# Side chain by side chain: a minibinder for a Brevundimonas TonB domain

The target is a TonB C-terminal domain-containing protein from Brevundimonas.

Target sequence: MIVGLLLALAQEAVVSDLAWTATKKDGLEAASIEYDVGVTLSAACRNGRFVFALGGLPAMAGSEGTRKLDVSLRAPVLVSSAWSVAPNSNGSVVLAPAPSIYARHLRSSESFTVRIPAEGDRRAQRYQLALPRDHAALDAVMTACEIALENAADAIYDPRPLDVVWAVPPRITPPPTLPSASYAEALIQCSVDERGKPKDCALLDENPARSGFGRHALRMITSGRVERIDGAPMQAGGVFTTRMTFSMTER

Starting minibinder: MSAKKITTPDLDIELLLPIKNPSAEEVERAFSRVRKAIDDPDRQIIENAGNGMALLPDGSVVYVIEL

Modelled complex:
């Protein structure tokens, strides 16, 4: 305490004392930022699962399982990104599609811009969320989930994926070595050919880290075929992301 | 089918600053939001788990191992 206080006092003239807030209880480790309007930005880890979330958004007009937000990740330009809607939140709590990549990028960023597109009679809303320079609590949550604080491979991530669905789902087989956790997931990015076959697939994220599930998911993903949601012709060379999940369920 | 309002301007961008030393209630609000999100993965699974595969509401594919 005393050493930390002395260092804080020495830096007070230059550095804000804003920080991510740490919470650890009930087996869940979290780091959060609260904003005046009730918006929250959070990272959390439990049993190797890592999430990165926005909360306190205005309710969705619809009940879709995803919410499109325009975000400034990796560039000053806002890019459409589909965030998963947390259950029973009416879209007020949403989960980032690439949580480790968001955490790694934003831990060293000054701000994060989020635009909620117009919906029904609600006009579009744009927030610029200032981020604390002290990201120690966020780093601790990432470390608890074995998420590397930096990863040069993040540059592969393309935030502008094609909107696709599986025309032919991948053939799913059990992993050769079962994960120790009750679940595992892999976030994969592929390009597509003219027929929607996945090509040049890369593992963007593996959760839990080093579970081995990502390598297994990469083997399976190329057996499928995607098509555009809107029925448009496939854009060869386009990119999509998908999540493959392993869950252990007792019958 | 809702009409798009292409000519509707965005609201002014608002710079939001983190609350300094947030209260226990403010911290608990953020924690509760993320705890519910991380604790309820099964509620995101849509039917169609045949052959160990299920679709989530976000369109992703999940493999379920039957024990």
């Amino acid at each position: 305490m005393i050493v930390g206080l002395l260092l804080a006092l020495a830096q007070e003239a230059v550095v804000s004392d804003l920080a991510w807030t740490a919470t650890k209880k009930d087996g869940l480790e979290a780091a959060s930022i609260e904003y005046d309007v009730g918006v929250t930005l959070s990272a959390a880890c439990r049993n190797g699962r890592f999430v990165f979330a926005l909360g306190g958004l205005p309710a969705m007009a619809g009940s879709e399982g995803t919410r499109k937000l325009d975000v400034s990740l990796r560039a000053p330009v806002l890019v459409s990104s589909a965030w998963s809607v947390a259950p029973n939140s009416n879209g007020s709590v949403v989960l980032a599609p690439a949580p480790s990549i968001y955490a790694r990028h934003l831990r060293s960023s000054e701000s994060f811009t989020v635009r909620i597109p117009a919906e029904g009679d609600r006009r579009a809303q744009r927030y610029q969320l200032a981020l604390p320079r002290d990201h120690a609590a966020l780093d601790a949550v990432m470390t608890a989930c074995e998420i590397a604080l930096e990863n040069a491979a993040d540059a592969i991530y393309d935030p502008r994926p094609l909107d696709v669905v599986w025309a032919v789902p991948p053939r799913i087989t059990p992993p050769p070595t079962l994960p120790s956790a009750s679940y595992a997931e892999a976030l994969i990015q592929c390009s597509v050919d003219e027929r929607g076959k996945p090509k040049d697939c890369a593992l963007l994220d593996e959760n839990p880290a080093r579970s081995g599930f990502g390598r297994h998911a990469l083997r399976m993903i190329t057996s499928g075929r995607v098509e555009r949601i809107d029925g448009a012709p496939m854009q060869a060379g386009g990119v999509f992301t998908t999540r493959m999940t392993f869950s252990m369920t007792e019958r | 089918m809702s009409a798009k309002k292409i000519t509707t301007p965005d609201l002014d961008i608002e710079l939001l600053l983190p609350i300094k030393n947030p209260s226990a209630e403010e911290v608990e609000r953020a924690f509760s939001r993320v705890r519910k999100a991380i604790d309820d993965p099964d509620r995101q699974i849509i039917e169609n788990a045949g052959n160990g595969m299920a679709l989530l509401p976000d369109g992703s594919v999940v493999y379920v191992i039957e024990l």

All structures here are computer models, and every effect on binding is predicted from them rather than measured.

## The binder's fourth strand and its surroundings

The first mutant combines Asp39Leu, Ser60Lys, Tyr63Ala and Ile65Leu, and comes out far behind the starting design in the prediction. It has no reliable bound arrangement to inspect. Originally, binder Asp39 forms a salt bridge with target Arg46, while Ser60, Tyr63 and Ile65 lie along the target's 243–249 strand. The changes remove that charge pair, put a lysine near target Arg243 and take away the ring that rests against target Ile172, Pro174 and Phe246. Any of these could hurt. The starting design remains the template, the best so far, on which each mutant is built.

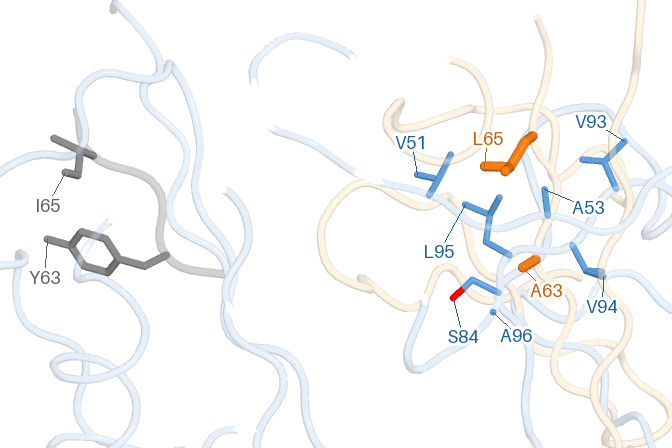
Tyr63Ala and Ile65Leu laid onto the earlier pose near target Val51, Val93 and Leu95, with old side chains gray, new ones orange and target residues blue. In every panel, a dashed line is a polar contact in that particular model; the text goes by what most predictions agree on, which may be fewer bonds.

Gln44Leu, in the binder's helix, finishes about level with the template. The glutamine has no consistent partner, and the leucine only grazes target Ser247, probably burying too little surface to matter.

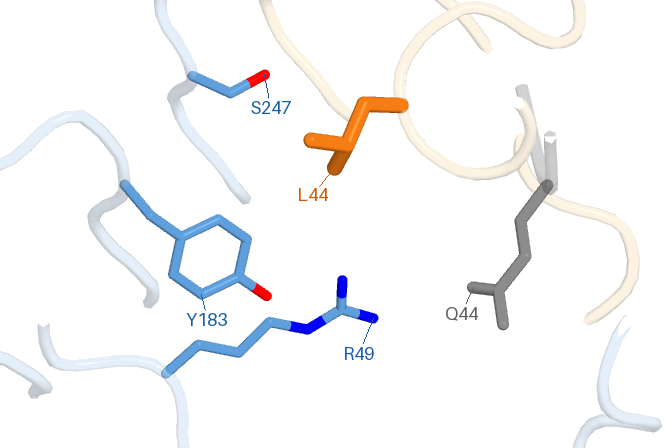
Gln44Leu with target Arg49, Tyr183 and Ser247, the old binder laid onto the new pose.

With Pro57Leu, in the loop before the fourth strand, the prediction puts the mutant behind. Neither residue holds a steady contact with the target, yet the binder docks differently. Proline restricts the backbone, so it may help shape this loop.

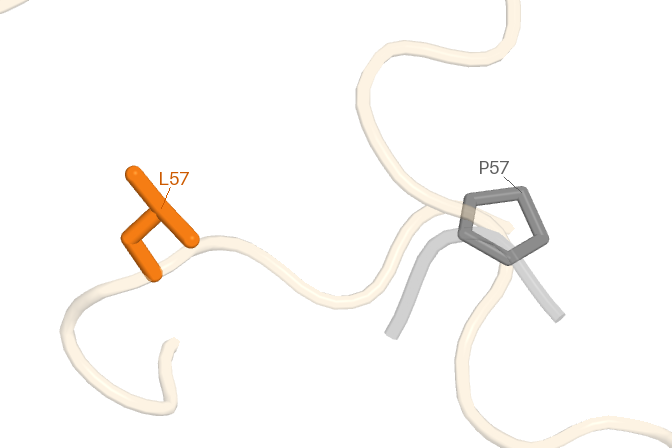
Pro57Leu, the old binder laid onto the new pose, with no target residue near enough to show.

## The two pairing strands and the loop at position 18

Leu16Phe falls far behind in the prediction. On the binder's second strand, Leu16 nestles among target Tyr35, Val37, Tyr127 and Leu129, and its backbone hydrogen-bonds to Gln128 and Ala130. Phenylalanine is also hydrophobic, but larger and stiffer. It may fit poorly with this template's surrounding residues, though the modelled complex is too uncertain to tell.

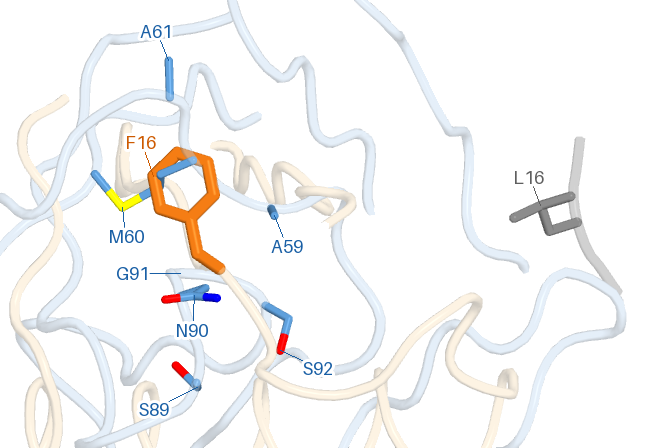
Leu16Phe laid onto the earlier pose, near target Met60, Ser89 and Asn90.

Ile65Val makes little difference to the prediction. The smaller side chain still meets target Phe246, also touches Met248, and keeps the backbone hydrogen bonds to Ser247 and Thr249. Both residues branch at the beta carbon and suit strands, which may explain the tolerance. The template keeps isoleucine.

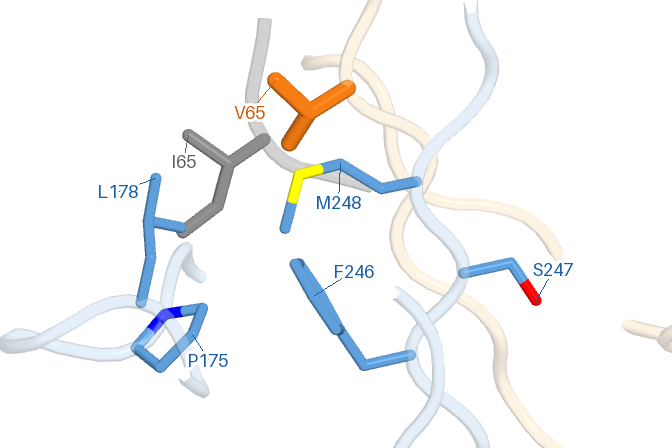
Ile65Val beside target Leu178, Phe246 and Met248.

The Pro18Leu mutant comes out far behind, with no dependable modelled placement. In the template, this loop proline sits against target Leu18, Ile33, Tyr35, Ala130 and Pro132. Leucine matches that largely nonpolar patch chemically, so shape or local backbone preference is a likelier problem than polarity.

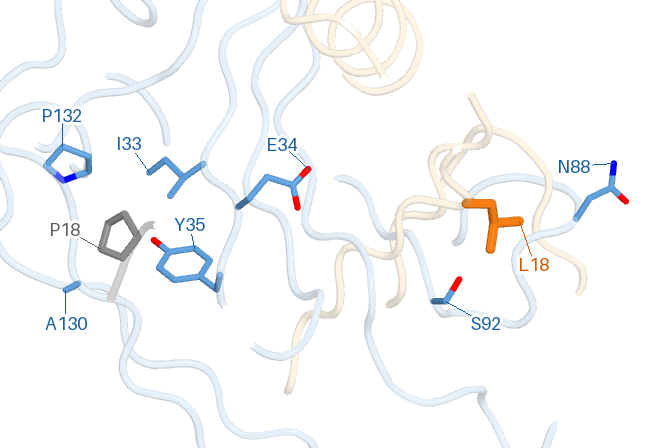
Pro18Leu laid onto the earlier pose, near target Ile33, Tyr35 and Pro132.

Leu11Glu comes out ahead in the prediction and becomes the template. The leucine, on the second strand, touches target Gln125 and pairs its backbone with Ala124. Glutamate instead forms salt bridges with target Arg115 and Arg126, and its backbone bonds to Arg123. An acid plausibly suits this arginine-rich surface better than a hydrocarbon does. Binder Gly59 also gains a hydrogen bond to target Trp166, but so it does in the level Gln44Leu and Ile65Val mutants, making it an unlikely cause.

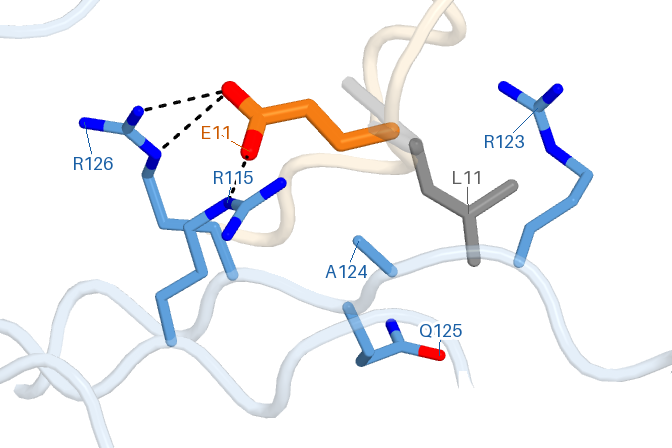
Leu11Glu among target Arg115, Arg123 and Arg126.

Together, Asp12Ala, Leu17Met, Leu55Ala and Tyr63Glu land far behind the new template, and the predicted docking becomes unreliable. Binder Leu17 touches target Ala10 and Leu55 only brushes Trp166, but the other changes remove more. Asp12 gives up the charge that pairs with target Arg123, and Tyr63Glu puts a charge where a ring meets nonpolar target residues. Both mutants lacking Tyr63 fare badly, although neither isolates it.

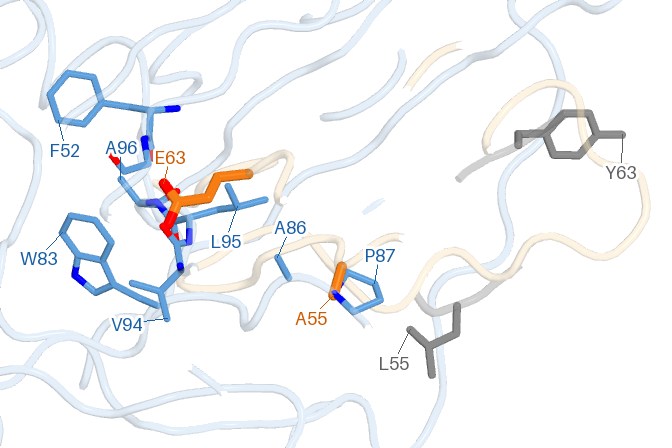
Tyr63Glu and Leu55Ala laid onto the earlier pose, near target Trp83, Pro87 and Leu95.

## The helix and the far face of the fourth strand

The combination of Glu26Asp, Pro41Leu, Val62Ser and Val64Arg comes out far ahead in the prediction, and all four changes enter the template.

In the helix, Asp26 sits more closely against target Glu34 than the glutamate did, hardly an obvious benefit between like charges. Leu41 reaches target Pro87 and Leu95, where proline had no stable contact, and leucine is also generally kinder to helices. Next door, binder Asp42 gains a salt bridge with target Arg46.

On the fourth strand, Ser62 hydrogen-bonds to target Thr245, which valine simply leaned on. Val64 scarcely reached the target, whereas Arg64 bonds to Thr249 and the backbone of Glu250. Nonpolar packing and polar bonding each seem better matched to their surroundings, but the gain belongs to the set.

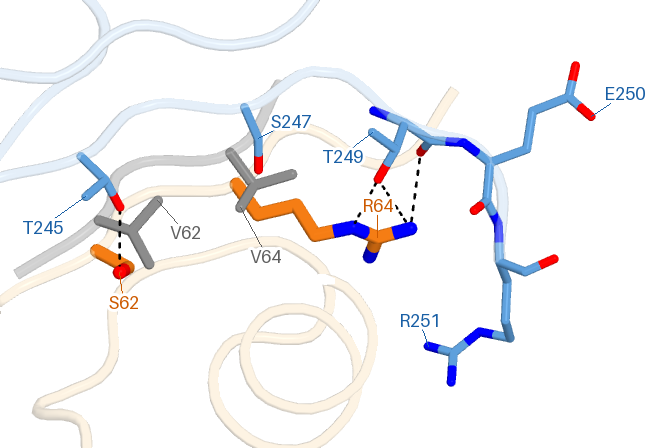
Val64Arg and Val62Ser along target Thr245, Ser247, Thr249 and Glu250.

Asp58Thr drops behind in the prediction. In this template, the loop aspartate hydrogen-bonds to target Ser84. Threonine trades that for a backbone bond with Arg251, while binder Gly59 loses its bond to target Trp166 and Arg64 its bond to the Thr249 backbone. As with Pro57Leu, changing this loop seems to disturb how the binder sits.

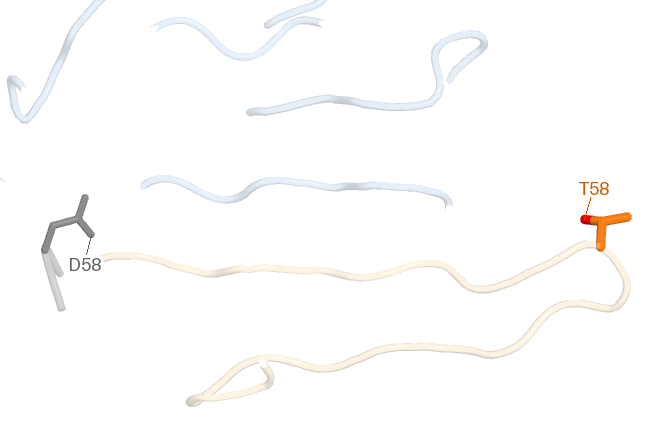
Asp58Thr, the old binder laid onto the new pose, with no target residue within drawing range.

A mutant carrying Ile13Met, Leu15Gly, Leu41Phe and Ser62Ala roughly ties with the template and is set aside. Met13 pairs its backbone with target Arg126 and Gln128, and touches Tyr127 where isoleucine leaned on Arg126. Phe41 spreads further, over target residues 84–87. Meanwhile, Gly15 loses the contact with target Leu7, and Ala62 cannot make serine's hydrogen bond. Gains and losses may cancel. Binder Asp10 also takes over the salt bridge to target Arg115 from Glu11.

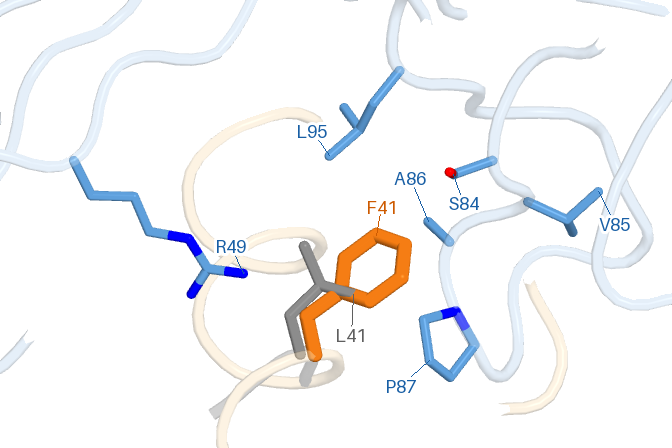
Leu41Phe against target Ser84, Val85, Ala86, Pro87 and Leu95.

The prediction is essentially unchanged by Arg64His, so arginine stays. Histidine gives up the bond to the target's Glu250 backbone but bonds to Ser247 and Thr249 and lies against Met248. This suggests that hydrogen bonding here can be supplied without arginine's length or full charge.

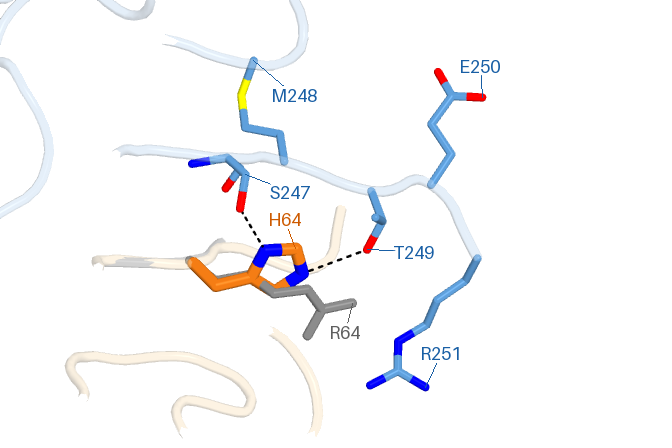
Arg64His beside target Ser247, Met248 and Thr249.

## The second strand and the loop to the helix

Lys20Tyr ends up neither ahead nor behind. Both side chains touch target Leu18, but tyrosine loses the salt bridge to Asp17. That charge pair appears dispensable, or the ring compensates for it.

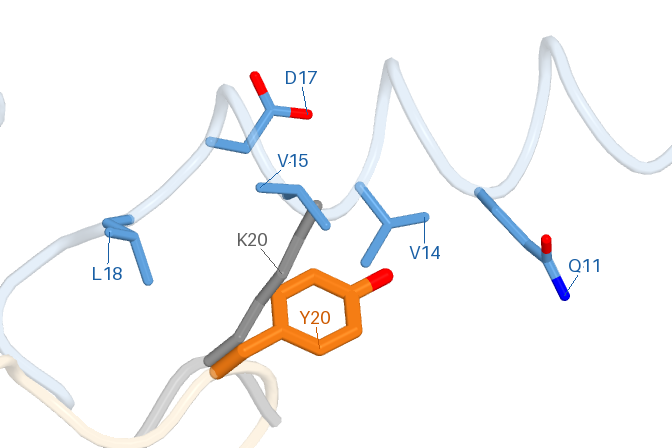
Lys20Tyr near target Asp17 and Leu18.

Glu14Tyr, Leu16Phe, Pro18Ile and Glu28Asn, made together, keep pace with the template in the prediction without displacing it. Tyr14 preserves the strand pairing but loses a hydrogen bond to target Gln125, and Asn28 loses a salt bridge to target Lys25. Phe16 occupies leucine's pocket, minus the backbone bond to Ala130, while Ile18 covers proline's patch plus target Leu131.

Leu16Phe alone was very costly on the starting design, so the pocket's tolerance evidently depends on context. Ile18 or the improved template might accommodate the ring; the contacts do not settle which.

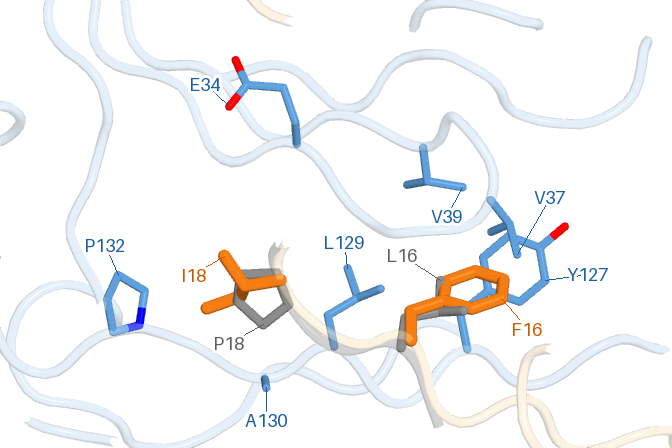
Leu16Phe and Pro18Ile with target Val37, Tyr127, Leu129 and Pro132.

For Glu14Asp, the predicted result is about even. The shorter acid loses its hydrogen bond to target Gln125 and its backbone pairing with Arg126 and Gln128, but forms a salt bridge with Arg126. Binder Asp12 engages target Arg115 and Arg126 as Glu11 releases Arg115. The neighboring acids seem able to stand in for one another.

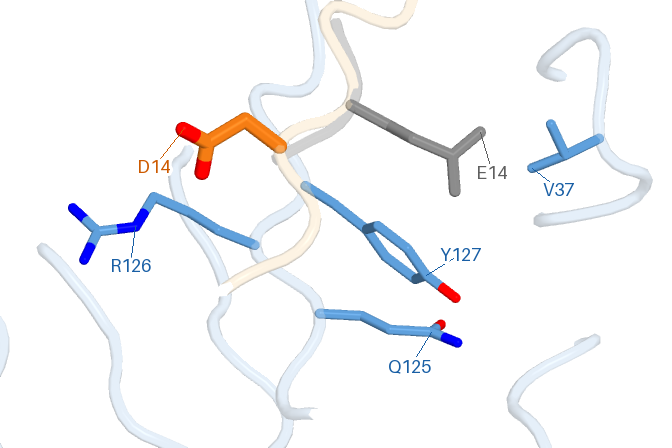
Glu14Asp near target Gln125, Arg126 and Tyr127.

## The interface as a whole

The best design carries Leu11Glu, Glu26Asp, Pro41Leu, Val62Ser and Val64Arg. It comes out far ahead of the start in the prediction, with a confidently modelled interface.

Final sequence: MSAKKITTPDEDIELLLPIKNPSAEDVERAFSRVRKAIDDLDRQIIENAGNGMALLPDGSVSYRIEL

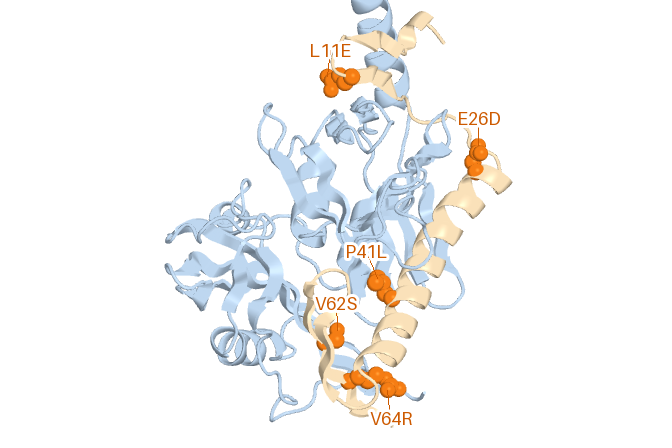
The final complex, with the target pale blue, the binder pale orange and side chains that differ from the start as orange spheres.

The predictions favor a binder that pairs one strand with target residues 124–130 and another with 243–249, and lays a helix across the target's sheet. Near target Arg115, Arg123 and Arg126, they favor acids, most clearly glutamate at binder position 11. Positions 16 and 18 call for well-fitted nonpolar residues, with leucine and proline the safest choices.

On the fourth strand, the favored pattern is Tyr63 and a branched hydrophobe at 65 facing target Phe246, with arginine or histidine at 64. Position 62 appears less demanding. In the helix, the best models place leucine or phenylalanine at 41 against target Pro87 and Leu95, with acids at 39 and 42 near Arg46.

The predictions argue against Leu16Phe or Pro18Leu alone on the starting design, against disturbing the Pro57–Asp58 loop and, less certainly, against replacing Tyr63 with a small or charged residue.